Fitting a nanobody to an actinomycete imine deaminase

How can a protein grip a surface that mixes acidic side chains with small alanines and exposed backbone? Carboxylates need polar partners, while alanines offer only shallow nonpolar contact. That was the problem posed by this site on a reactive intermediate/imine deaminase from Actinomycetes. All structures and binding effects described here were computed, not measured, however plausible they seem.

Target: MSDVVRTQFADGRTRPYSASAAAGGTIFLCGQVPTRADGTTPADIAGQVRQAFDNLEAVLAEAGSTLSHLLKLTVYLADLDEFDAYNAAYLARLEGHPLPPRTTVQVAGFRGDKRIEIDAVAASTT

Starting nanobody: QVQLQESGGGLVQAGGSLRLSCAASGSSSRFDAMGWYRQAPGKQREFVAISRNGILTIAGSVKGRFTISRDNAKNTVYLQMNSLEPEDTAVYYCNVRIRGVRYWGQGTQVTVSA

The predicted pose of the binder on its target:
């Protein structure tokens, strides 16, 4: 018997998906993109990495988890030529946190100006 | 029956500080989470800080400038906002959760002048 606990987005917009869903102490999060509250995205990959992780941290906090409780990251990039810049920003943003298992791949594209999306699985802190 | 009383907003010059409070009442059960969100004109409501199960999380955009604290005896959450910048101008909303249900305050305006 397992209960599924879902979180919705706090920004008031209706979406055809939940922000997270959890069962048995494992939390699955929707893909995190680098969109700011005003709808814009940072211009370069380093800024987009920071914003996507800030957005991830907000959803983790809502779901009862933290950046230190990540079980898996899957990272989608627009262009692997930006890997070194992405990786430097990633390491800087996760300084002080255990580094989770990570997969990074290039995709054919994103809508709009996005250069990264982060898919995450986390453990509940409770 | 849950009631939230927000206070501490106002007008402040850039570089200044404000402390917001939100006192929650109307429930015999403990609140799972207490926190703060904000919404500026033309923007979506965004996460600022939350205290949940003893864990404090601060949004990256304000980390190092804002801190959150909670007084469980008073069911009150505080947001200390230091080094305020004009982009911090927004309506700040208290949000509390009990047994998975969210309750929102009416909001308190914070205005940071250049």
């Amino acid at each position: 018997m397992s209960d599924v606990v879902r979180t919705q987005f706090a920004d008031g917009r209706t979406r055809p998906y939940s922000a997270s869903a959890a069962a048995g102490g494992t939390i699955f999060l929707c893909g995190q993109v680098p969109t700011r509250a005003d709808g814009t995205t940072p211009a370069d990959i380093a800024g987009q990495v920071r914003q996507a992780f800030d957005n991830l941290e907000a959803v983790l906090a809502e779901a009862g988890s933290t950046l230190s409780h990540l079980l898996k990251l899957t990272v989608y990039l627009a262009d692997l030529d930006e890997f070194d810049a992405y990786n430097a920003a990633y390491l800087a943003r996760l300084e002080g946190h255990p580094l989770p298992p990570r997969t990074t791949v290039q995709v054919a594209g994103f809508r709009g100006d996005k250069r990264i999306e982060i898919d995450a699985v986390a453990a509940s802190t409770t | 029956q849950v009631q939230l009383q927000e206070s501490g907003g106002g007008l402040v010059q850039a570089g200044g500080s404000l402390r917001l409070s939100c006192a929650a009442s109307g429930s015999s059960s403990r609140f799972d989470a207490m926190g703060w969100y904000r919404q500026a004109p033309g923007k979506q409501r965004e996460f600022v800080a939350i205290s949940r199960n003893g864990i404090l999380t601060i949004a990256g955009s304000v980390k190092g400038r804002f801190t959150i604290s909670r007084d469980n005896a008073k069911n009150t959450v505080y947001l200390q906002m230091n080094s305020l910048e004009p982009e911090d101008t927004a309506v700040y909303y208290c949000n509390v959760r009990i047994r998975g249900v969210r309750y929102w305050g009416q909001g308190t305006q914070v205005t940071v002048s250049a």

Residues are numbered sequentially along each chain, not by an antibody scheme. In the starting model, the nanobody's framework and its CDR2 and CDR3 loops met a target helix carrying Glu57, Ala58, Ala61 and Glu62, along with nearby loops. Each candidate was built on the best design so far and compared with it.

1. Ile50→Tyr with Arg52→Val gave a poorer predicted binder. In CDR2, Ile50 had rested on the target's Ala61, and Arg52 had hydrogen-bonded to the backbone of its Glu62. Valine cannot make that side-chain bond, and tyrosine may have crowded the helix, but the candidate had no reliable pose in which to check either idea.

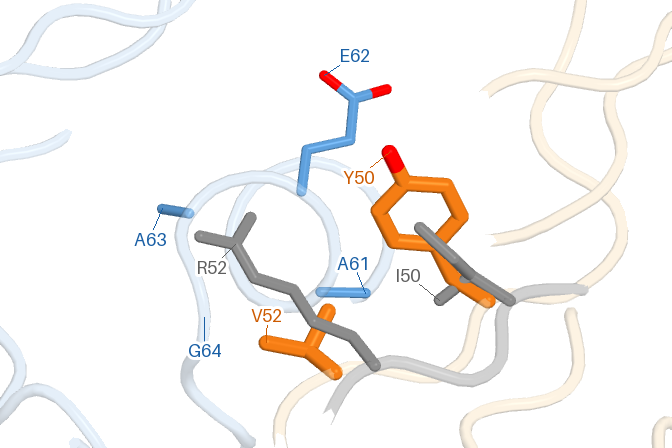
Ile50→Tyr and Arg52→Val near target Ala61 to Gly64, with old side chains gray, new ones orange and target residues blue. In every panel, a dashed line is a polar contact in that particular model; a bond that most other predictions lack is treated as absent in the text.

2. With Arg52→Ser, Asn53→Asp and Arg102→Lys, the modelled interaction got much weaker. No dependable pose emerged. Arg102, in CDR3, had formed a salt bridge with the target's Glu62, and lysine kept the necessary charge. The shortened side chain at 52 or the added acid at 53 could equally have been responsible.

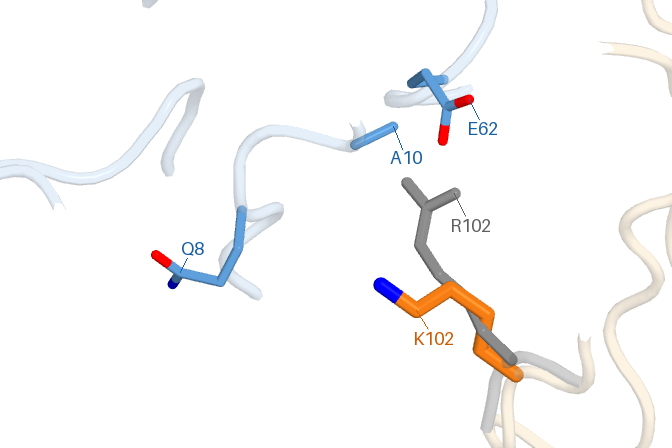
Arg102→Lys, overlaid on the earlier pose, near target Gln8, Ala10 and Glu62.

3. Asn53→Asp, Ile58→Tyr and Arg102→Tyr were predicted to destabilize the complex greatly. Asn53 had lain against the target's Thr126, while Ile58 only grazed its Glu57. The candidate added two bulky rings and shifted the charge negative near an acidic site, but its placement was too uncertain to single out a cause.

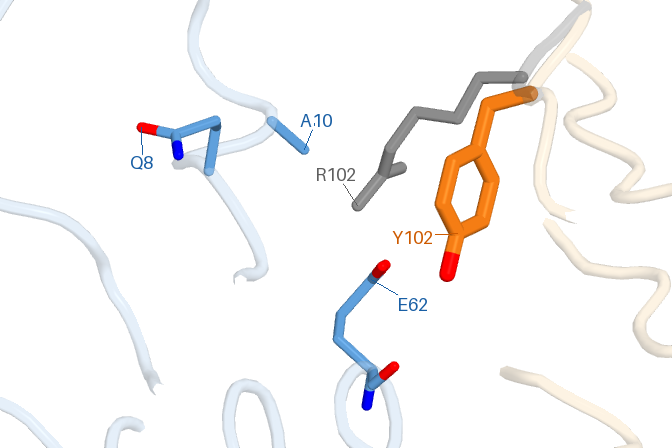
Arg102→Tyr, overlaid on the earlier pose, near target Gln8, Ala10 and Glu62.

4. Ile58→Val with Arg102→Gly was computed to be favorable, and became the best design so far. Val58 brushed the target's Glu57 just as isoleucine had. Gly102 gave up both the salt bridge to Glu62 and the contact with Ala10, so these contacts did not explain the gain.

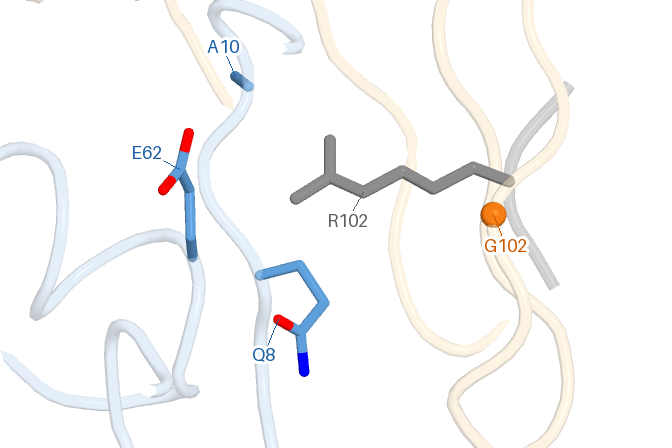
Arg102→Gly near target Gln8, Ala10 and Glu62.

5. Asn53→Gly with Arg97→Gln left predicted binding about the same, and neither swap was kept. Gly53 lost contact with the target's Thr126, and the binder's Arg52 lost its bond to the Glu62 backbone. In the parent design, Arg97 only skimmed the target's Thr7, so glutamine, which made no lasting contact, may have had little to lose.

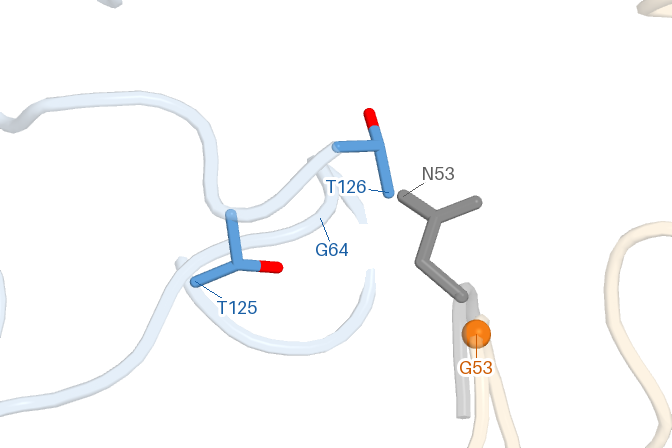
Asn53→Gly near target Gly64, Thr125 and Thr126.

6. For Ile50→Val with Thr57→His, the predicted effect was strongly negative. Both original residues had touched the target's Ala61, with Thr57 also meeting Glu57. Shrinking one and enlarging the other may have spoiled a close fit against the helix, though no trustworthy pose was available to show it.

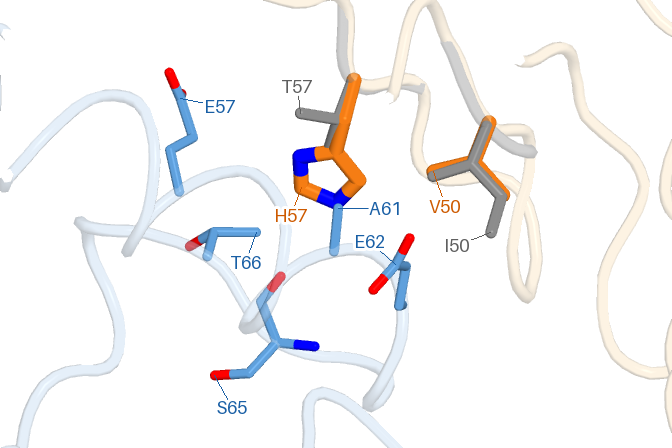
Ile50→Val and Thr57→His, overlaid on the earlier pose, near target Glu57, Ala61 and Glu62.

7. Arg52→Glu with Thr57→Asp made a far poorer predicted binder. The model could not settle on a pose. These swaps put carboxylates where the binder had faced the target's Glu62 backbone and Glu57, making electrostatic repulsion a reasonable inference.

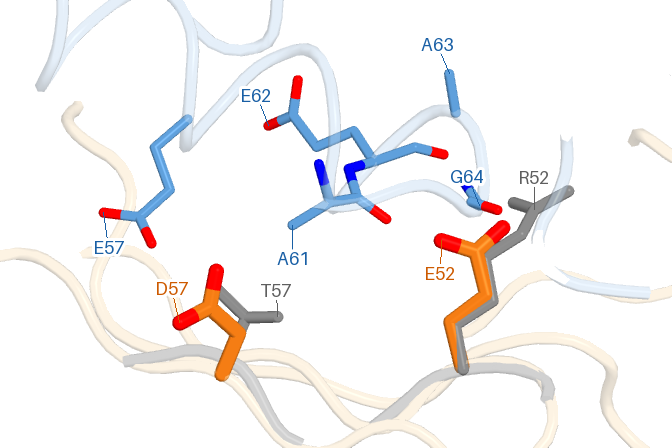
Arg52→Glu and Thr57→Asp, overlaid on the earlier pose, near target Glu57 and Ala61 to Gly64.

8. Asn53→Lys with Arg97→Leu was computed to be highly unfavorable. Yet Lys53 kept the contact with the target's Thr126 and added a hydrogen bond to Ser124, while Leu97 lost only a glancing touch on Thr7. The contacts did not account for the drop, a reminder that an extra hydrogen bond need not improve a design.

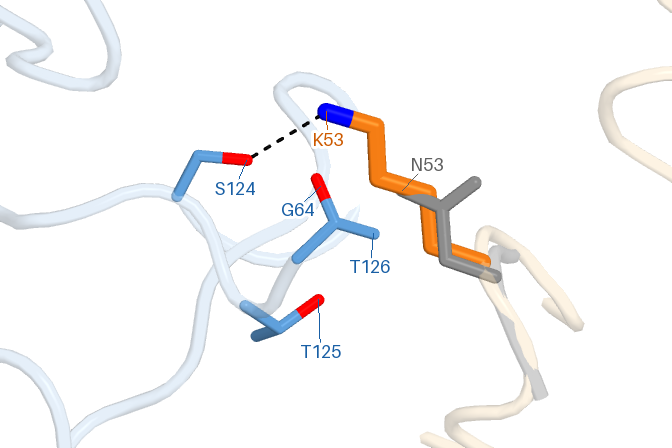
Asn53→Lys near target Gly64 and Ser124 to Thr126.

9. Arg52→His with Arg97→Leu made the modelled interaction far weaker. Arg52's bond to the target's Glu62 backbone was at stake, but no credible pose showed what replaced it. Leu97 was shared with the previous candidate, which cast suspicion on this branched, nonpolar residue without isolating it.

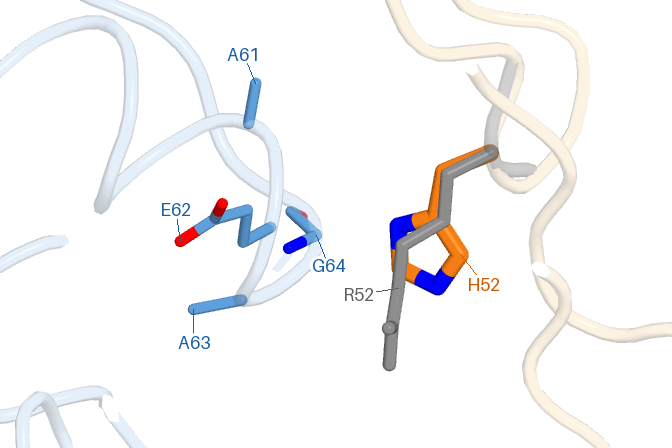
Arg52→His, overlaid on the earlier pose, near target Ala61 to Gly64.

10. Arg52→His with Asn53→Gly was predicted to stabilize the complex, and both swaps were carried forward. Where arginine had bonded to the backbone of the target's Glu62 alone, histidine reached that of Ala61, Glu62 and Gly64 and nestled against Ala63 and Gly64. Gly53 only grazed Thr126, and the binder's Phe47 lost contact with Ala61.

A compact polar ring plausibly suited the exposed backbone at the helix end, perhaps helped by a flexible glycine neighbor. Since His52 also appeared in candidate 9, its value apparently depended on the accompanying residues.

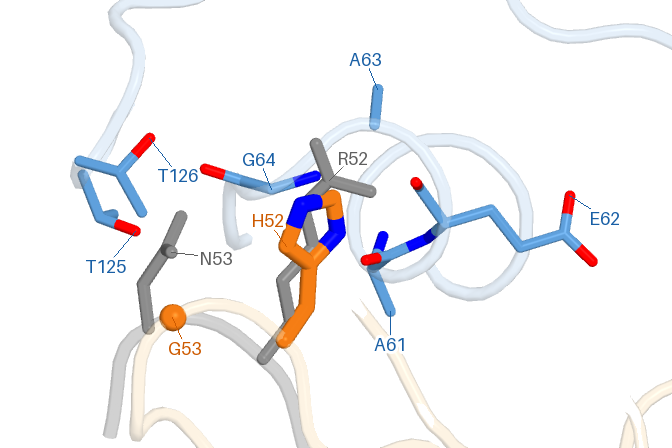
Arg52→His and Asn53→Gly near target Ala61 to Gly64, Thr125 and Thr126.

11. The predicted effect of Gly53→Asn, Ile55→Tyr and Arg97→His was sharply negative. In the best design so far, Arg97 hydrogen-bonded to the target's Glu62 backbone, and Ile55 lightly touched Thr66 and Thr125. Histidine may have been too short at 97, or the larger CDR2 residues may have fitted badly; the pose was too uncertain to tell.

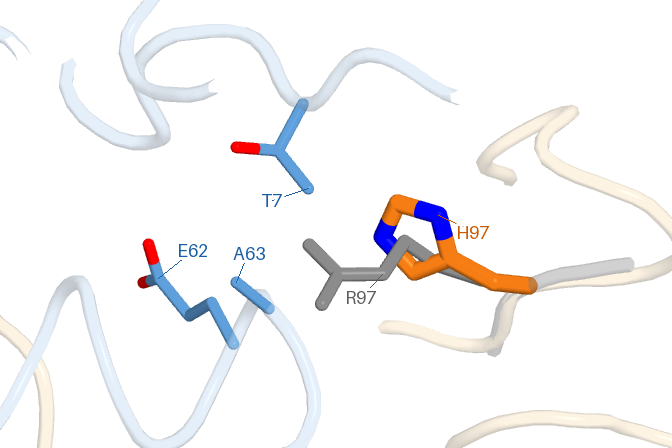
Arg97→His, overlaid on the earlier pose, near target Thr7, Glu62 and Ala63.

12. Arg97→Tyr with Gly100→Ala produced a much poorer predicted binder. No reliable pose was found. A rigid ring replaced the flexible arginine that had reached the target's Glu62. Gly100 had made no steady contact, but even an added methyl group can restrict how a loop bends.

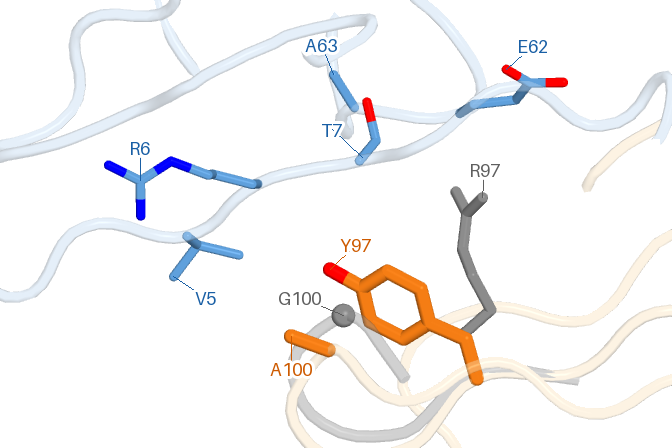
Arg97→Tyr and Gly100→Ala, overlaid on the earlier pose, near target Val5 to Thr7, Glu62 and Ala63.

13. Gly53→Lys with Gly100→Glu was predicted to destabilize the complex severely. Neither glycine had made much contact, so lost contacts did not explain the result, and the candidate had no convincing pose. The loops may have needed glycine's flexibility or been unable to accommodate long charged side chains.

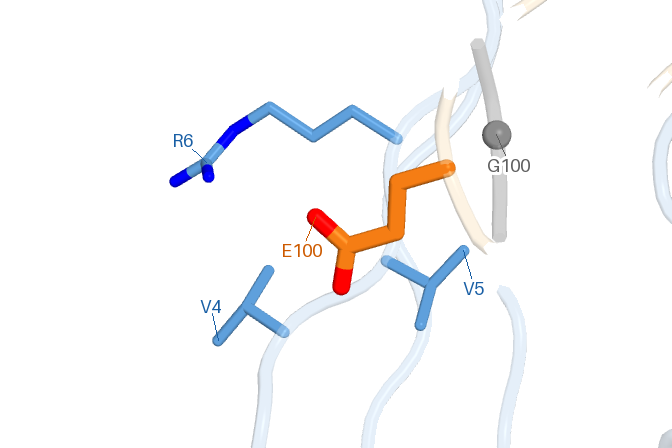
Gly100→Glu, overlaid on the earlier pose, near target Val4, Val5 and Arg6.

14. With Arg30→Lys, Arg97→Met and Gly102→Arg, the modelled interaction got stronger, and this candidate became the best design so far. Position 30, in CDR1, had no steady target contact before or after. Met97 traded a backbone hydrogen bond for packing against the target's Glu62. The restored Arg102 formed a salt bridge with Glu62, hydrogen-bonded with Gln8 and lay along Gln8, Phe9 and Ala10.

Elsewhere in CDR3, Arg99 gained a salt bridge to the target's Asp3 and contact with Val5, and Gly100 bonded backbone to backbone with Gln8. The framework's Arg45 lost a bond to the Ala10 backbone. Unbranched methionine may have let CDR3 settle along the target's N-terminal segment, but no swap was tested alone.

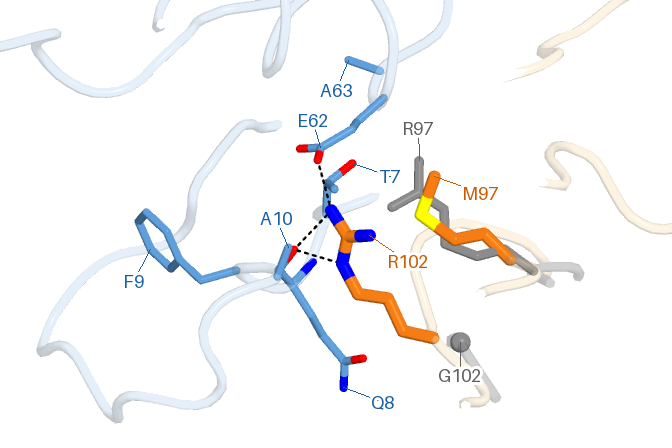
Arg97→Met and Gly102→Arg near target Thr7 to Ala10, Glu62 and Ala63.

15. Ile50→Asp with Arg99→Gly was computed to be very unfavorable. Aspartate put a negative charge where isoleucine had packed against the target's Ala61 and Glu62, and glycine removed the side chain that met Asp3 and Val5. Either could explain the absence of a dependable pose.

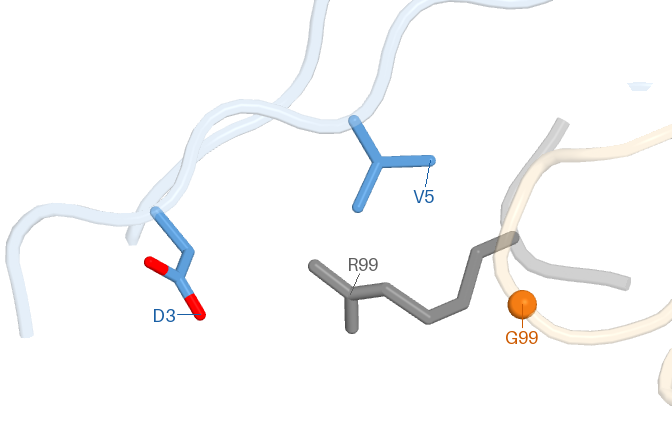
Arg99→Gly, overlaid on the earlier pose, near target Asp3 and Val5.

16. Thr57→Tyr with Arg102→Ser left the modelled interaction much weaker. The binder could not be placed reliably. Tyrosine may have been too large beside the target's Glu57 and Ala61, and serine could not replace arginine's bridge to Glu62. Candidate 4 had done well without that bridge, so any need for Arg102 probably depended on the rest of CDR3.

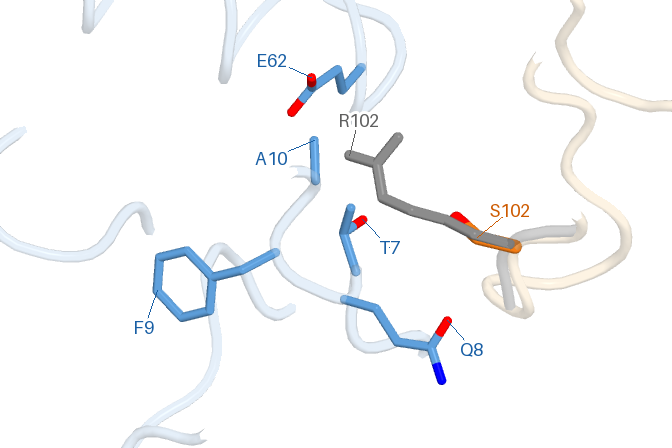
Arg102→Ser, overlaid on the earlier pose, near target Thr7 to Ala10 and Glu62.

Candidate 14 was the best overall, a far better predicted binder than the start, with a confidently modelled interface. It carried Arg30→Lys, Arg52→His, Asn53→Gly, Ile58→Val and Arg97→Met.

Final nanobody: QVQLQESGGGLVQAGGSLRLSCAASGSSSKFDAMGWYRQAPGKQREFVAISHGGILTVAGSVKGRFTISRDNAKNTVYLQMNSLEPEDTAVYYCNVMIRGVRYWGQGTQVTVSA

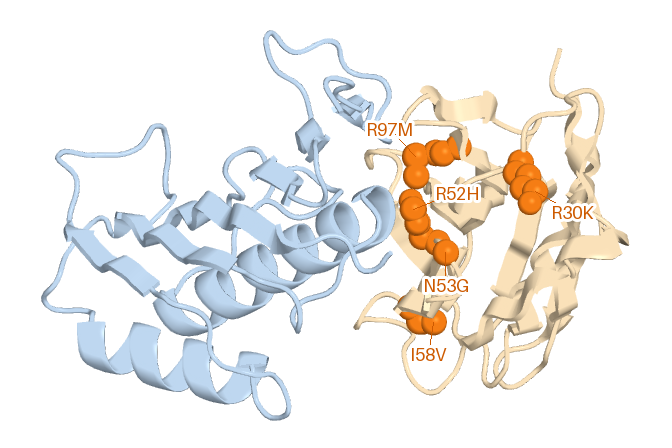
The final complex, with the target pale blue, the binder pale orange and side chains that differ from the start as orange spheres.

For this target, the predictions favored surrounding its Glu62 with a hydrogen-bonding Tyr37, a positive Arg102 and nonpolar Ile50 and Met97. Along the helix they favored a modestly sized Thr57, and at its end a compact His52 followed by Gly53, although His52 retained only packing contacts in the final model. The target's N-terminal segment was best met by a positive Arg99 at Asp3, Gly100's backbone at Gln8 and the long Arg102 alongside. Framework residues Lys43, Gln44, Glu46, Phe47 and Trp104 completed the interface at the target's Ala37, Asp38, Ala58 and Ala10.

The predictions disfavored candidates with acids at binder positions 50, 52, 53 or 57, rings at 50, 57 or 97, leucine at 97, or a side chain at 100. Because swaps always came in groups, these preferences apply most safely to the combinations tried.